# Reshaping a minibinder against a WXG100 family protein

The surface covered by the binder ran along a helix of the target, from an aromatic and aliphatic patch, past small side chains and methionines, to a tail bearing arginine and tryptophan. The target was a WXG100 family type VII secretion protein from Actinomycetaceae, and the binder had 93 residues and four helices. All structures and binding outcomes here were computed, not measured.

Target: MLIDALGPAGPLNSAHGLVDDLRAVLADASCPQWTGTAGDGYRARRDEAVAQAHTVLDEISQALDLVPSFESECAKTLAAAQRAMSTSCKIGIDMALSGRW

Starting binder: SDSEETLEQFTKINIAAMKAELKKMGGLAAKLLLKLSDEQLAAIVKELIEEQIEEGIDEYAEKYEAKTGEKLSRAEAEKRFRANLKEEVELLQ

Predicted structure:
């Protein structure tokens, strides 16, 4: 349906994948042979970035959890509006059926 | 063509009814649907309106036969029904 194709699930899934790819690259790059203060500083910053990526992934996941309920609400709303429109449409058609043979 | 213009005008009248219901309902979903263009809304509802017109043509032929005892070809029923619809749409404007 047009609403489904334009909905947020596709972009949100893509964003989730990109952030998870970044998280995985950073998580794998601990560089344990880089010792000393500079190496420790790198790993501290890397740990912060990985934690931030997890926070972003959680937020995207929460948004994705809401998408089905939002799409259901949009479908119900459209269906109700289409029913009102069908009543208007039928009135016009009934009038076109009236009286002229 | 007159037939395409009548369909377009009838569709606009029905889209206005759909928009009125959306405004009455309120809420986030209705507000987002109201941001669709008339062209987008027409694309959503055009098949439904055309189906109802096709049913109206068939009903016209059936009622004509019931009243007059004579069969009316589908092509002639369509011509007469669409002429009636054109007149009705013009009265609504």
């Amino acid at each position: 349906m047009l609403i489904d194709a334009l909905g947020p699930a596709g972009p949100l899934n893509s964003a989730h994948g990109l952030v998870d790819d970044l998280r995985a690259v950073l998580a794998d790059a601990s560089c344990p042979q880089w010792t000393g203060t500079a190496g420790d500083g790198y790993r501290a910053r890397r740990d912060e970035a990985v934690a931030q990526a997890h926070t972003v992934l959680d937020e995207i996941s929460q948004a994705l959890d809401l998408v089905p309920s939002f799409e259901s609400e949009c479908a119900k709303t459209l269906a109700a509006a289409q029913r009102a429109m069908s009543t208007s449409c039928k009135i016009g058609i009934d009038m076109a059926l009236s009286g002229r043979w | 063509s007159d037939s395409e213009e009548t369909l377009e005008q009838f569709t606009k009248i029905n889209i206005a009814a759909m928009k009125a219901e959306l405004k009455k309902m309120g809420g986030l979903a209705a507000k987002l649907l109201l941001k669709l263009s008339d062209e987008q809304l027409a694309a959503i509802v055009k098949e439904l309106i055309e189906e109802q017109i096709e049913e109206g043509i068939d009903e016209y032929a059936e009622k004509y036969e019931a009243k007059t005892g004579e069969k009316l070809s589908r092509a002639e029923a369509e011509k007469r029904f669409r002429a009636n619809l054109k007149e009705e749409v013009e009265l609504l404007q």

Each design was compared with its parent, the best design up to that point. All changes were made in the binder.

## Design 1: p.Lys12Gln/p.Gly56Ala/p.Glu88Val

Binder Lys12 had no lasting contact, Gly56 grazed target Ile93 and Leu97, and Glu88 rested on target Met95. Computed binding stayed about level, so the parent remained. Gln12 and Ala56 behaved like their predecessors. Val88 touched target Gly92, Met95 and Ala96, a reasonable nonpolar match that brought no evident gain in this combination.

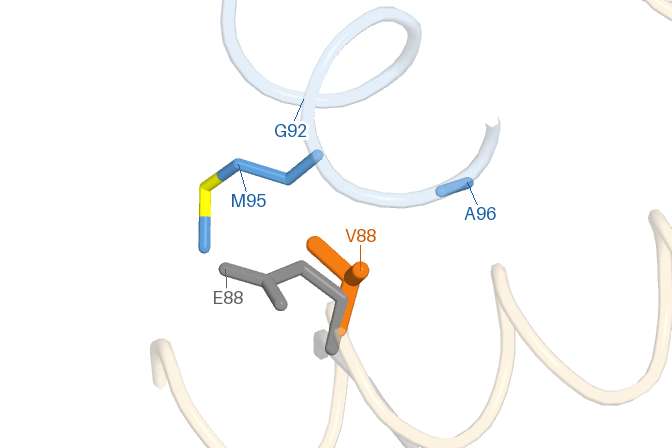
The p.Glu88Val change beside target Gly92, Met95 and Ala96, with the old side chain gray, the new one orange and target residues blue. Dashes in these pictures mark polar contacts in a single prediction; the text follows the consensus of the predictions, so the two can differ.

## Design 2: p.Ala30His/p.Val45Asn/p.Phe81Ile

Binder Ala30 brushed target Thr77, Val45 met target Met85, and Phe81 covered target Ile93, Ala96 and Leu97. The changes were computed to be neutral, and were dropped. His30 lost contact, Asn45 only skimmed the surface and Ile81 kept just target Leu97. New contacts from binder Leu48, Gln52 and Tyr60 may have compensated.

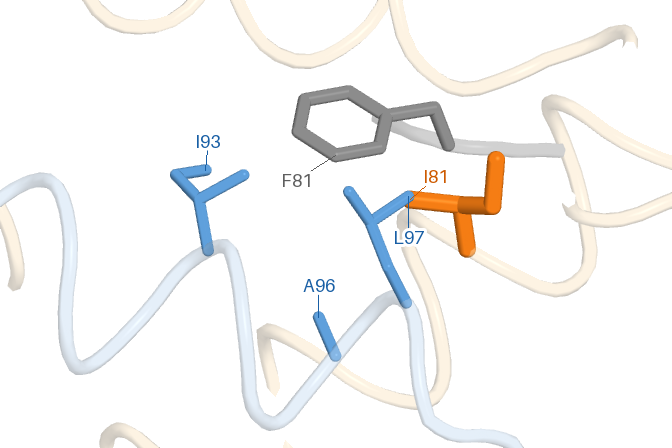
The p.Phe81Ile change with target Ile93, Ala96 and Leu97.

## Design 3: p.Ala29Pro/p.Ile44Thr/p.Glu88Val

In helix 2, binder Ala29 sat against target Glu73, Cys74 and Thr77. Ile44, in helix 3, touched target Leu2 and Leu78, while Glu88 met target Met95. This set was expected to help, and became the parent.

Pro29 added target Phe70, Thr44 hydrogen-bonded to target Gln82 through backbone and side chain, and Val88 met target Met95 and Ala96. Proline offers a compact nonpolar ring, and threonine a hydroxyl that isoleucine lacks. Since Val88 had appeared in a neutral design, these two seemed the likelier contributors, though neither was isolated.

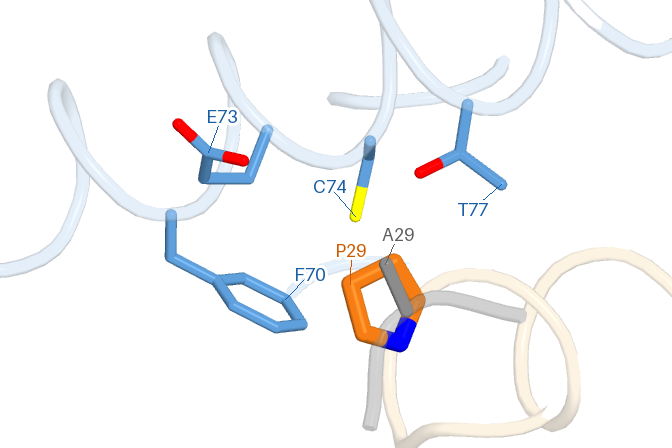
The p.Ala29Pro change with target Phe70, Glu73, Cys74 and Thr77.

## Design 4: p.Glu21Met/p.Val45Trp/p.Val88Phe

Binder Glu21 lay over target Ala81 and Ala84, Val45 over target Gln82 and Met85, and Val88 over target Met95 and Ala96. Computed binding went down, and the parent stayed. Met21 and Trp45 kept the same partners, while Phe88 shifted to target Ile91, Gly92 and Met95. The bulky rings may have disturbed the fit, as binder Pro29 lost target Phe70 and Thr44 lost its backbone hydrogen bond.

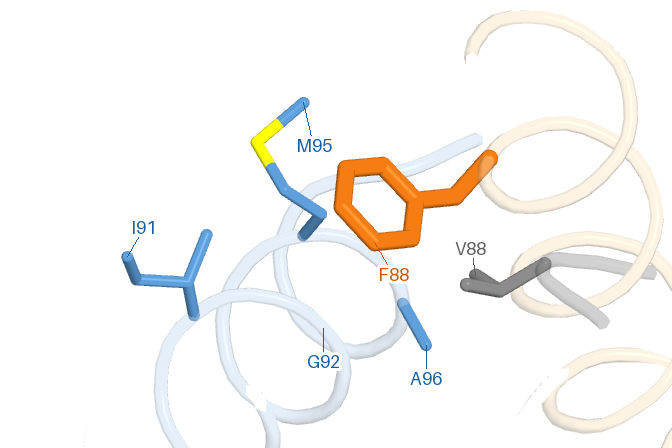
The p.Val88Phe change with target Ile91, Gly92, Met95 and Ala96.

## Design 5: p.Glu21Leu/p.Ala30Ile/p.Asn84Asp

Binder Glu21 touched target Ala81 and Ala84, Ala30 grazed target Thr77, and Asn84 hydrogen-bonded to the backbone of target Ala96 and Arg100. The combination was computed to be strongly unfavorable and was discarded.

Leu21 kept only target Ala84, and Asp84 traded its backbone bonds for a salt bridge with target Arg100. Ile30 settled on target Thr77, but binder Leu28 and Leu33 lost their contacts, suggesting that helix 2 had been unseated.

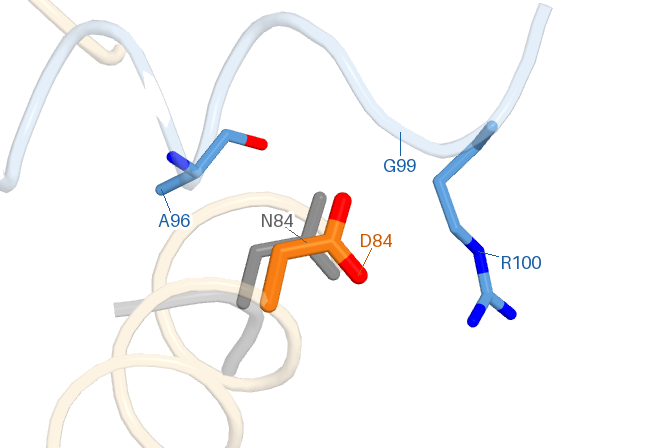
The p.Asn84Asp change with target Ala96, Gly99 and Arg100.

## Design 6: p.Glu59Phe/p.Tyr64Lys/p.Asn84Gln

Binder Glu59 touched target Leu97, Tyr64 touched target Trp101, and Asn84 bonded to the backbone near the target's tail. Little difference in binding was expected, so the parent was kept. Phe59 and Lys64 retained those partners, but Gln84 merely touched target Ala96. Binder Tyr60 and Arg80 also lost hydrogen bonds to the tail, hinting that these bonds contributed little.

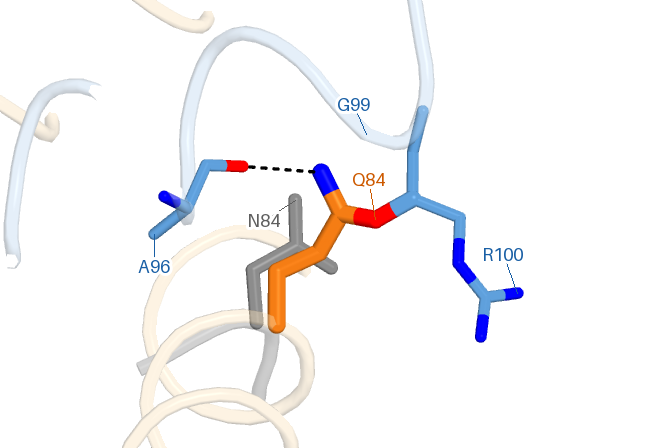
The p.Asn84Gln change with target Ala96, Gly99 and Arg100.

## Design 7: p.Leu28Val/p.Leu36Met/p.Glu87Ile

Binder Leu28 leaned on target Phe70, the loop residue Leu36 met target Leu6, and Glu87 formed a salt bridge with target Arg100. Computed binding fell sharply, leaving the parent in place. The binder adopted a different pose, with Val28 out of contact, Met36 against target Pro8 and Pro11, and Ile87 against target Met95. The new nonpolar side chains may have encouraged another arrangement, but the contacts did not single out a cause.

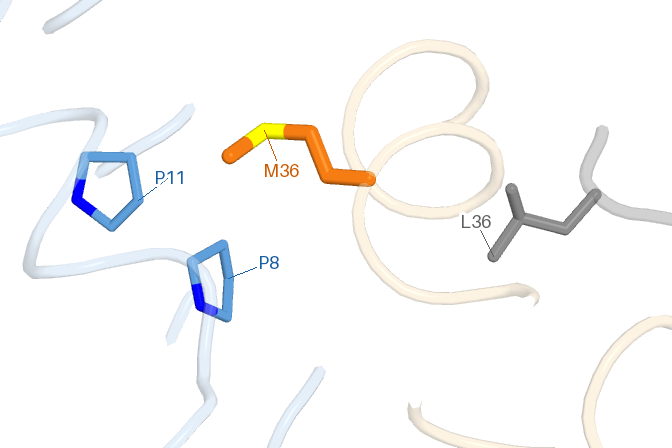
The p.Leu36Met change with target Pro8 and Pro11, the old binder laid onto the new pose.

## Design 8: p.Met25Ile/p.Tyr64Arg/p.Asn84Lys

Binder Met25 spanned target Thr77 and Ala80, Tyr64 met target Trp101, and Asn84 bonded to the backbone of target Ala96 and Arg100. These changes were expected neither to help nor to hurt, and were not retained. Ile25 kept only target Thr77, Arg64 lost contact, and Lys84 touched only target Ala96. Again, a looser hold on the tail seemed tolerable.

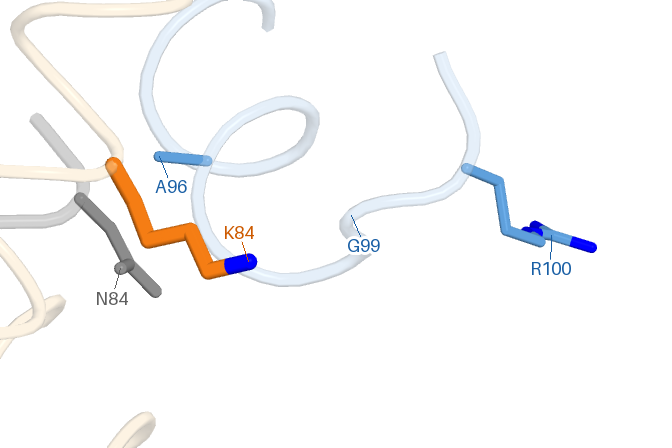
The p.Asn84Lys change with target Ala96, Gly99 and Arg100.

## Design 9: p.Met25Gln/p.Leu33Tyr/p.Leu36Phe

Binder Met25 covered target Thr77 and Ala80, Leu33 covered target Thr77 and Leu78, and Leu36 met target Leu6. The parent stayed, as computed binding hardly moved.

Gln25 kept target Thr77. Both aromatic rings reached target Leu2, and Tyr33 also hydrogen-bonded to the backbone of target Cys74. Losses may have offset these gains: binder Met18 left target Met85, Pro29 left target Phe70, and Thr44 lost its backbone bond.

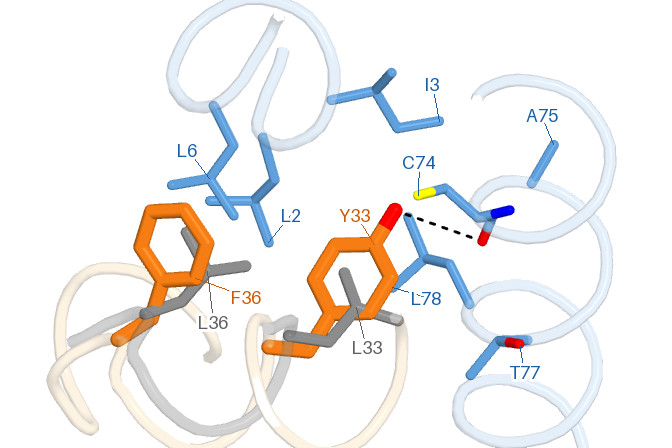
The p.Leu33Tyr/p.Leu36Phe changes with target Leu2, Ile3, Leu6, Cys74, Thr77 and Leu78.

## Design 10: p.Leu22Asn/p.Thr44Ile/p.Ile53Val

Binder Leu22 rested on target Ala81, Thr44 hydrogen-bonded to target Gln82, and Ile53 brushed target Ile93. The set was expected to hurt and was abandoned.

Val53 still brushed the same residue, but Asn22 only grazed target Thr77 and Ile44 had no lasting contact. Binder Pro29 and Leu32 also left target Phe70. The result fitted a useful role for the hydroxyl of Thr44, although making position 22 polar could equally have mattered.

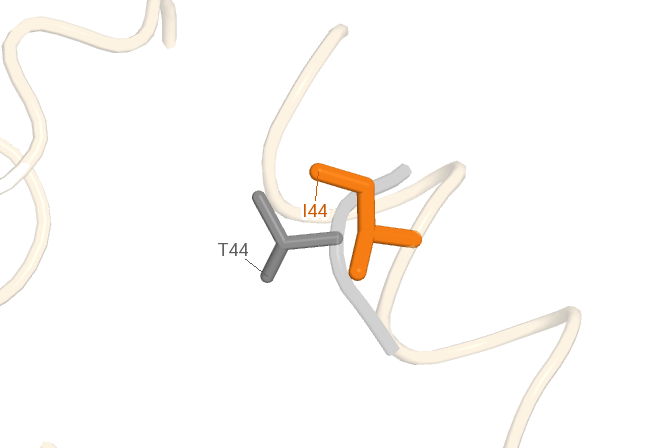
The p.Thr44Ile change, with the old binder laid onto the new pose and no target residue near enough to draw.

## Design 11: p.Glu59Leu/p.Lys63Glu/p.Glu87Gln

Binder Glu59 met target Leu97, Lys63 met target Trp101, and Glu87 paired with target Arg100. The effect was computed to be roughly neutral, and the parent was retained. Leu59 kept its partner, Glu63 merely skimmed target Leu97, and Gln87 touched target Trp101. The salt bridge appeared dispensable, perhaps because water competes well for exposed charges.

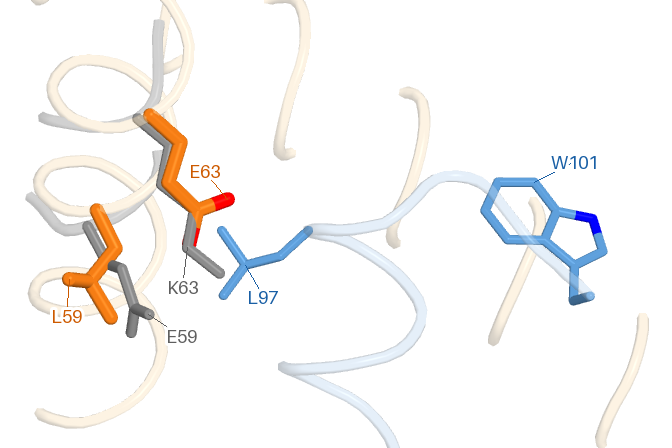
The p.Glu59Leu/p.Lys63Glu changes with target Leu97 and Trp101.

## Design 12: p.Ala17Gly/p.Gln52Met/p.Glu87Lys

Binder Ala17 grazed target Ser88, and Glu87 paired with target Arg100. Gln52 touched target Cys89 and hydrogen-bonded to target Ser86 and the Lys90 backbone. Computed binding was essentially unchanged, so nothing was carried forward. Gly17 and Lys87 had no lasting contacts. Met52 lay against all of glutamine's former partners, so nonpolar packing may have substituted for hydrogen bonding.

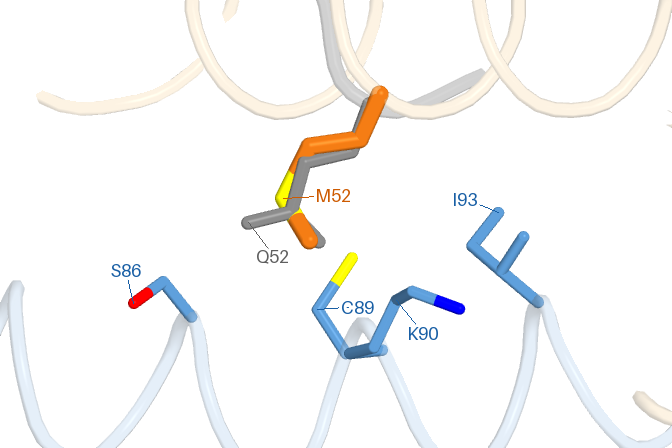
The p.Gln52Met change with target Ser86, Cys89, Lys90 and Ile93.

## Design 13: p.Leu28Pro/p.Leu36Ala/p.Leu48Gln

Binder Leu28, Leu36 and Leu48 touched target Phe70, Leu6 and Met85, respectively. Computed binding went up, making this the new parent.

Pro28 only brushed target Phe70, while Ala36 and the neighboring helix's Thr44 met target Leu2. Gln48 kept target Met85 and added a hydrogen bond to target Ser86. Glutamine plausibly suited this mixed surface, laying its carbon stem against methionine and offering its amide to serine, though the credit could not be divided among the changes.

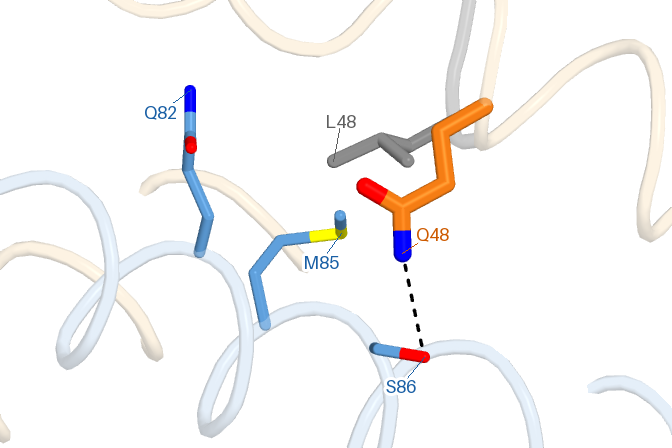
The p.Leu48Gln change with target Gln82, Met85 and Ser86.

## Design 14: p.Leu32Glu/p.Gln52Glu/p.Lys67Ile

Binder Leu32 nestled against target Leu6, Gly7 and Phe70, Gln52 bonded to both backbone and side chain of target Ser86, and Lys67 met target Trp101. The changes were computed to be unfavorable and were dropped.

Ile67 kept its partner. Glu32 bonded to the backbone of target Gly7, but put a charge among target Leu6, Phe70 and Cys74, where shedding water was probably costly. Glu52 lost the backbone bond to target Ser86, and binder Gln48 lost its bond to that serine.

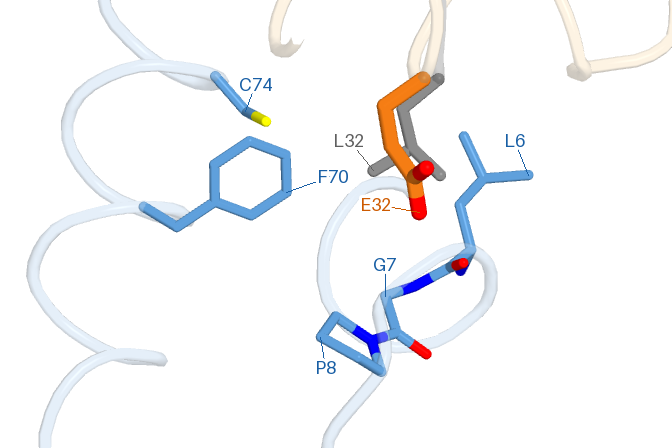
The p.Leu32Glu change with target Leu6, Gly7, Pro8, Phe70 and Cys74.

## Design 15: p.Met25Gln/p.Gly27Ser/p.Asn84Lys

Binder Met25 covered target Thr77 and Ala80, Gly27 had no lasting contact, and Asn84 bonded to the backbone of target Ala96 and Arg100. No real shift in binding was expected, and the parent stood. Gln25 and Ser27 made only glancing contacts, while Lys84 touched target Ala96 and bonded to the Arg100 backbone. Positions 25 and 84 again appeared accommodating.

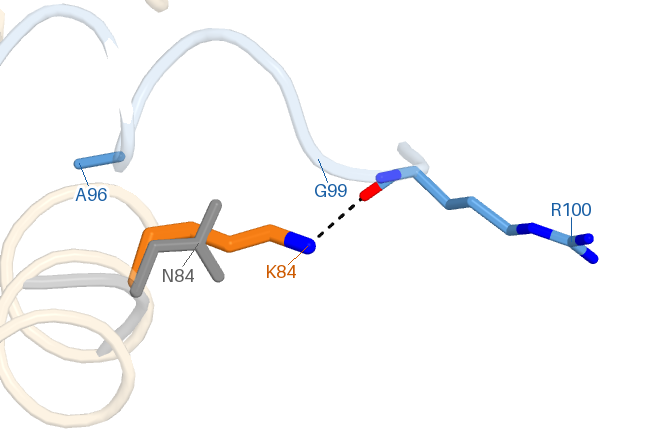
The p.Asn84Lys change with target Ala96, Gly99 and Arg100.

## Design 16: p.Pro29Arg/p.Ile49Lys/p.Leu85Phe

Binder Pro29 fitted among target Phe70, Glu73, Cys74 and Thr77, Ile49 lay on target Met85 and Cys89, and Leu85 met target Ala96. This combination was expected to hurt badly and was discarded. No reliable bound arrangement emerged, so new contacts could not be assigned. Long, charged side chains at close-fitting sites, together with a bulkier ring, may have prevented seating.

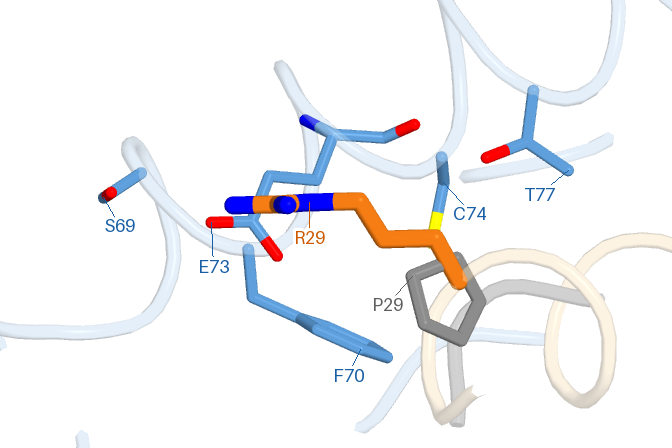
The p.Pro29Arg change with target Ser69, Phe70, Glu73, Cys74 and Thr77, the variant laid onto the parent's pose.

## The final design

Design 13 was the best overall, carrying p.Leu28Pro/p.Ala29Pro/p.Leu36Ala/p.Ile44Thr/p.Leu48Gln/p.Glu88Val. Its computed binding was far better than that of the starting binder, and its interface was predicted with confidence.

Final binder: SDSEETLEQFTKINIAAMKAELKKMGGPPAKLLLKASDEQLAATVKEQIEEQIEEGIDEYAEKYEAKTGEKLSRAEAEKRFRANLKEVVELLQ

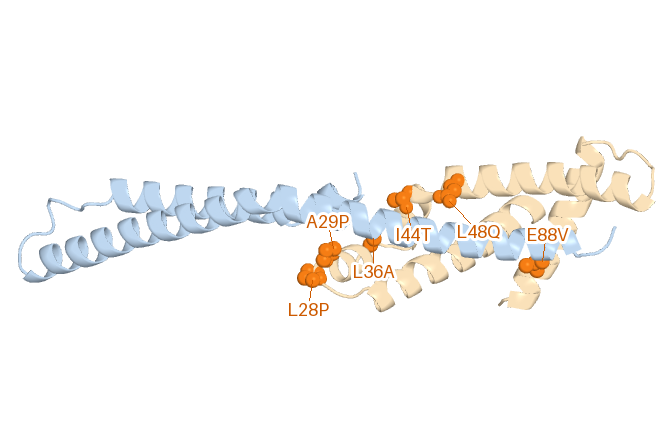
The final complex, with the target pale blue, the binder pale orange and side chains that differ from the start as orange spheres.

## What this target wants from a binder

The predictions favored a nonpolar face along the target's helix. Binder Pro29, Leu32 and Leu33 covered the patch around target Phe70 and Leu78. Binder Met18, Leu22, Val45 and Ile49 lined the stretch from target Ala81 to Cys89, and Phe10, Phe81 and Val88 continued toward target Leu97.

Uncharged polar groups were favored alongside that face, with binder Thr44 at target Gln82 and Gln48 at target Ser86. Binder Gln52 also bonded to that serine, though methionine was tolerated there, and Asn14 bonded to target Ser88 but was never varied. Binder positions 25, 59, 64, 84 and 87 accepted several side chains, and extra contacts alone did not ensure better computed binding.

The predictions argued against charges at binder positions 29, 32 and 49, large aromatic rings at 45 and 88, and a polar residue at 22. Because changes always came in groups, each of these preferences remained an inference.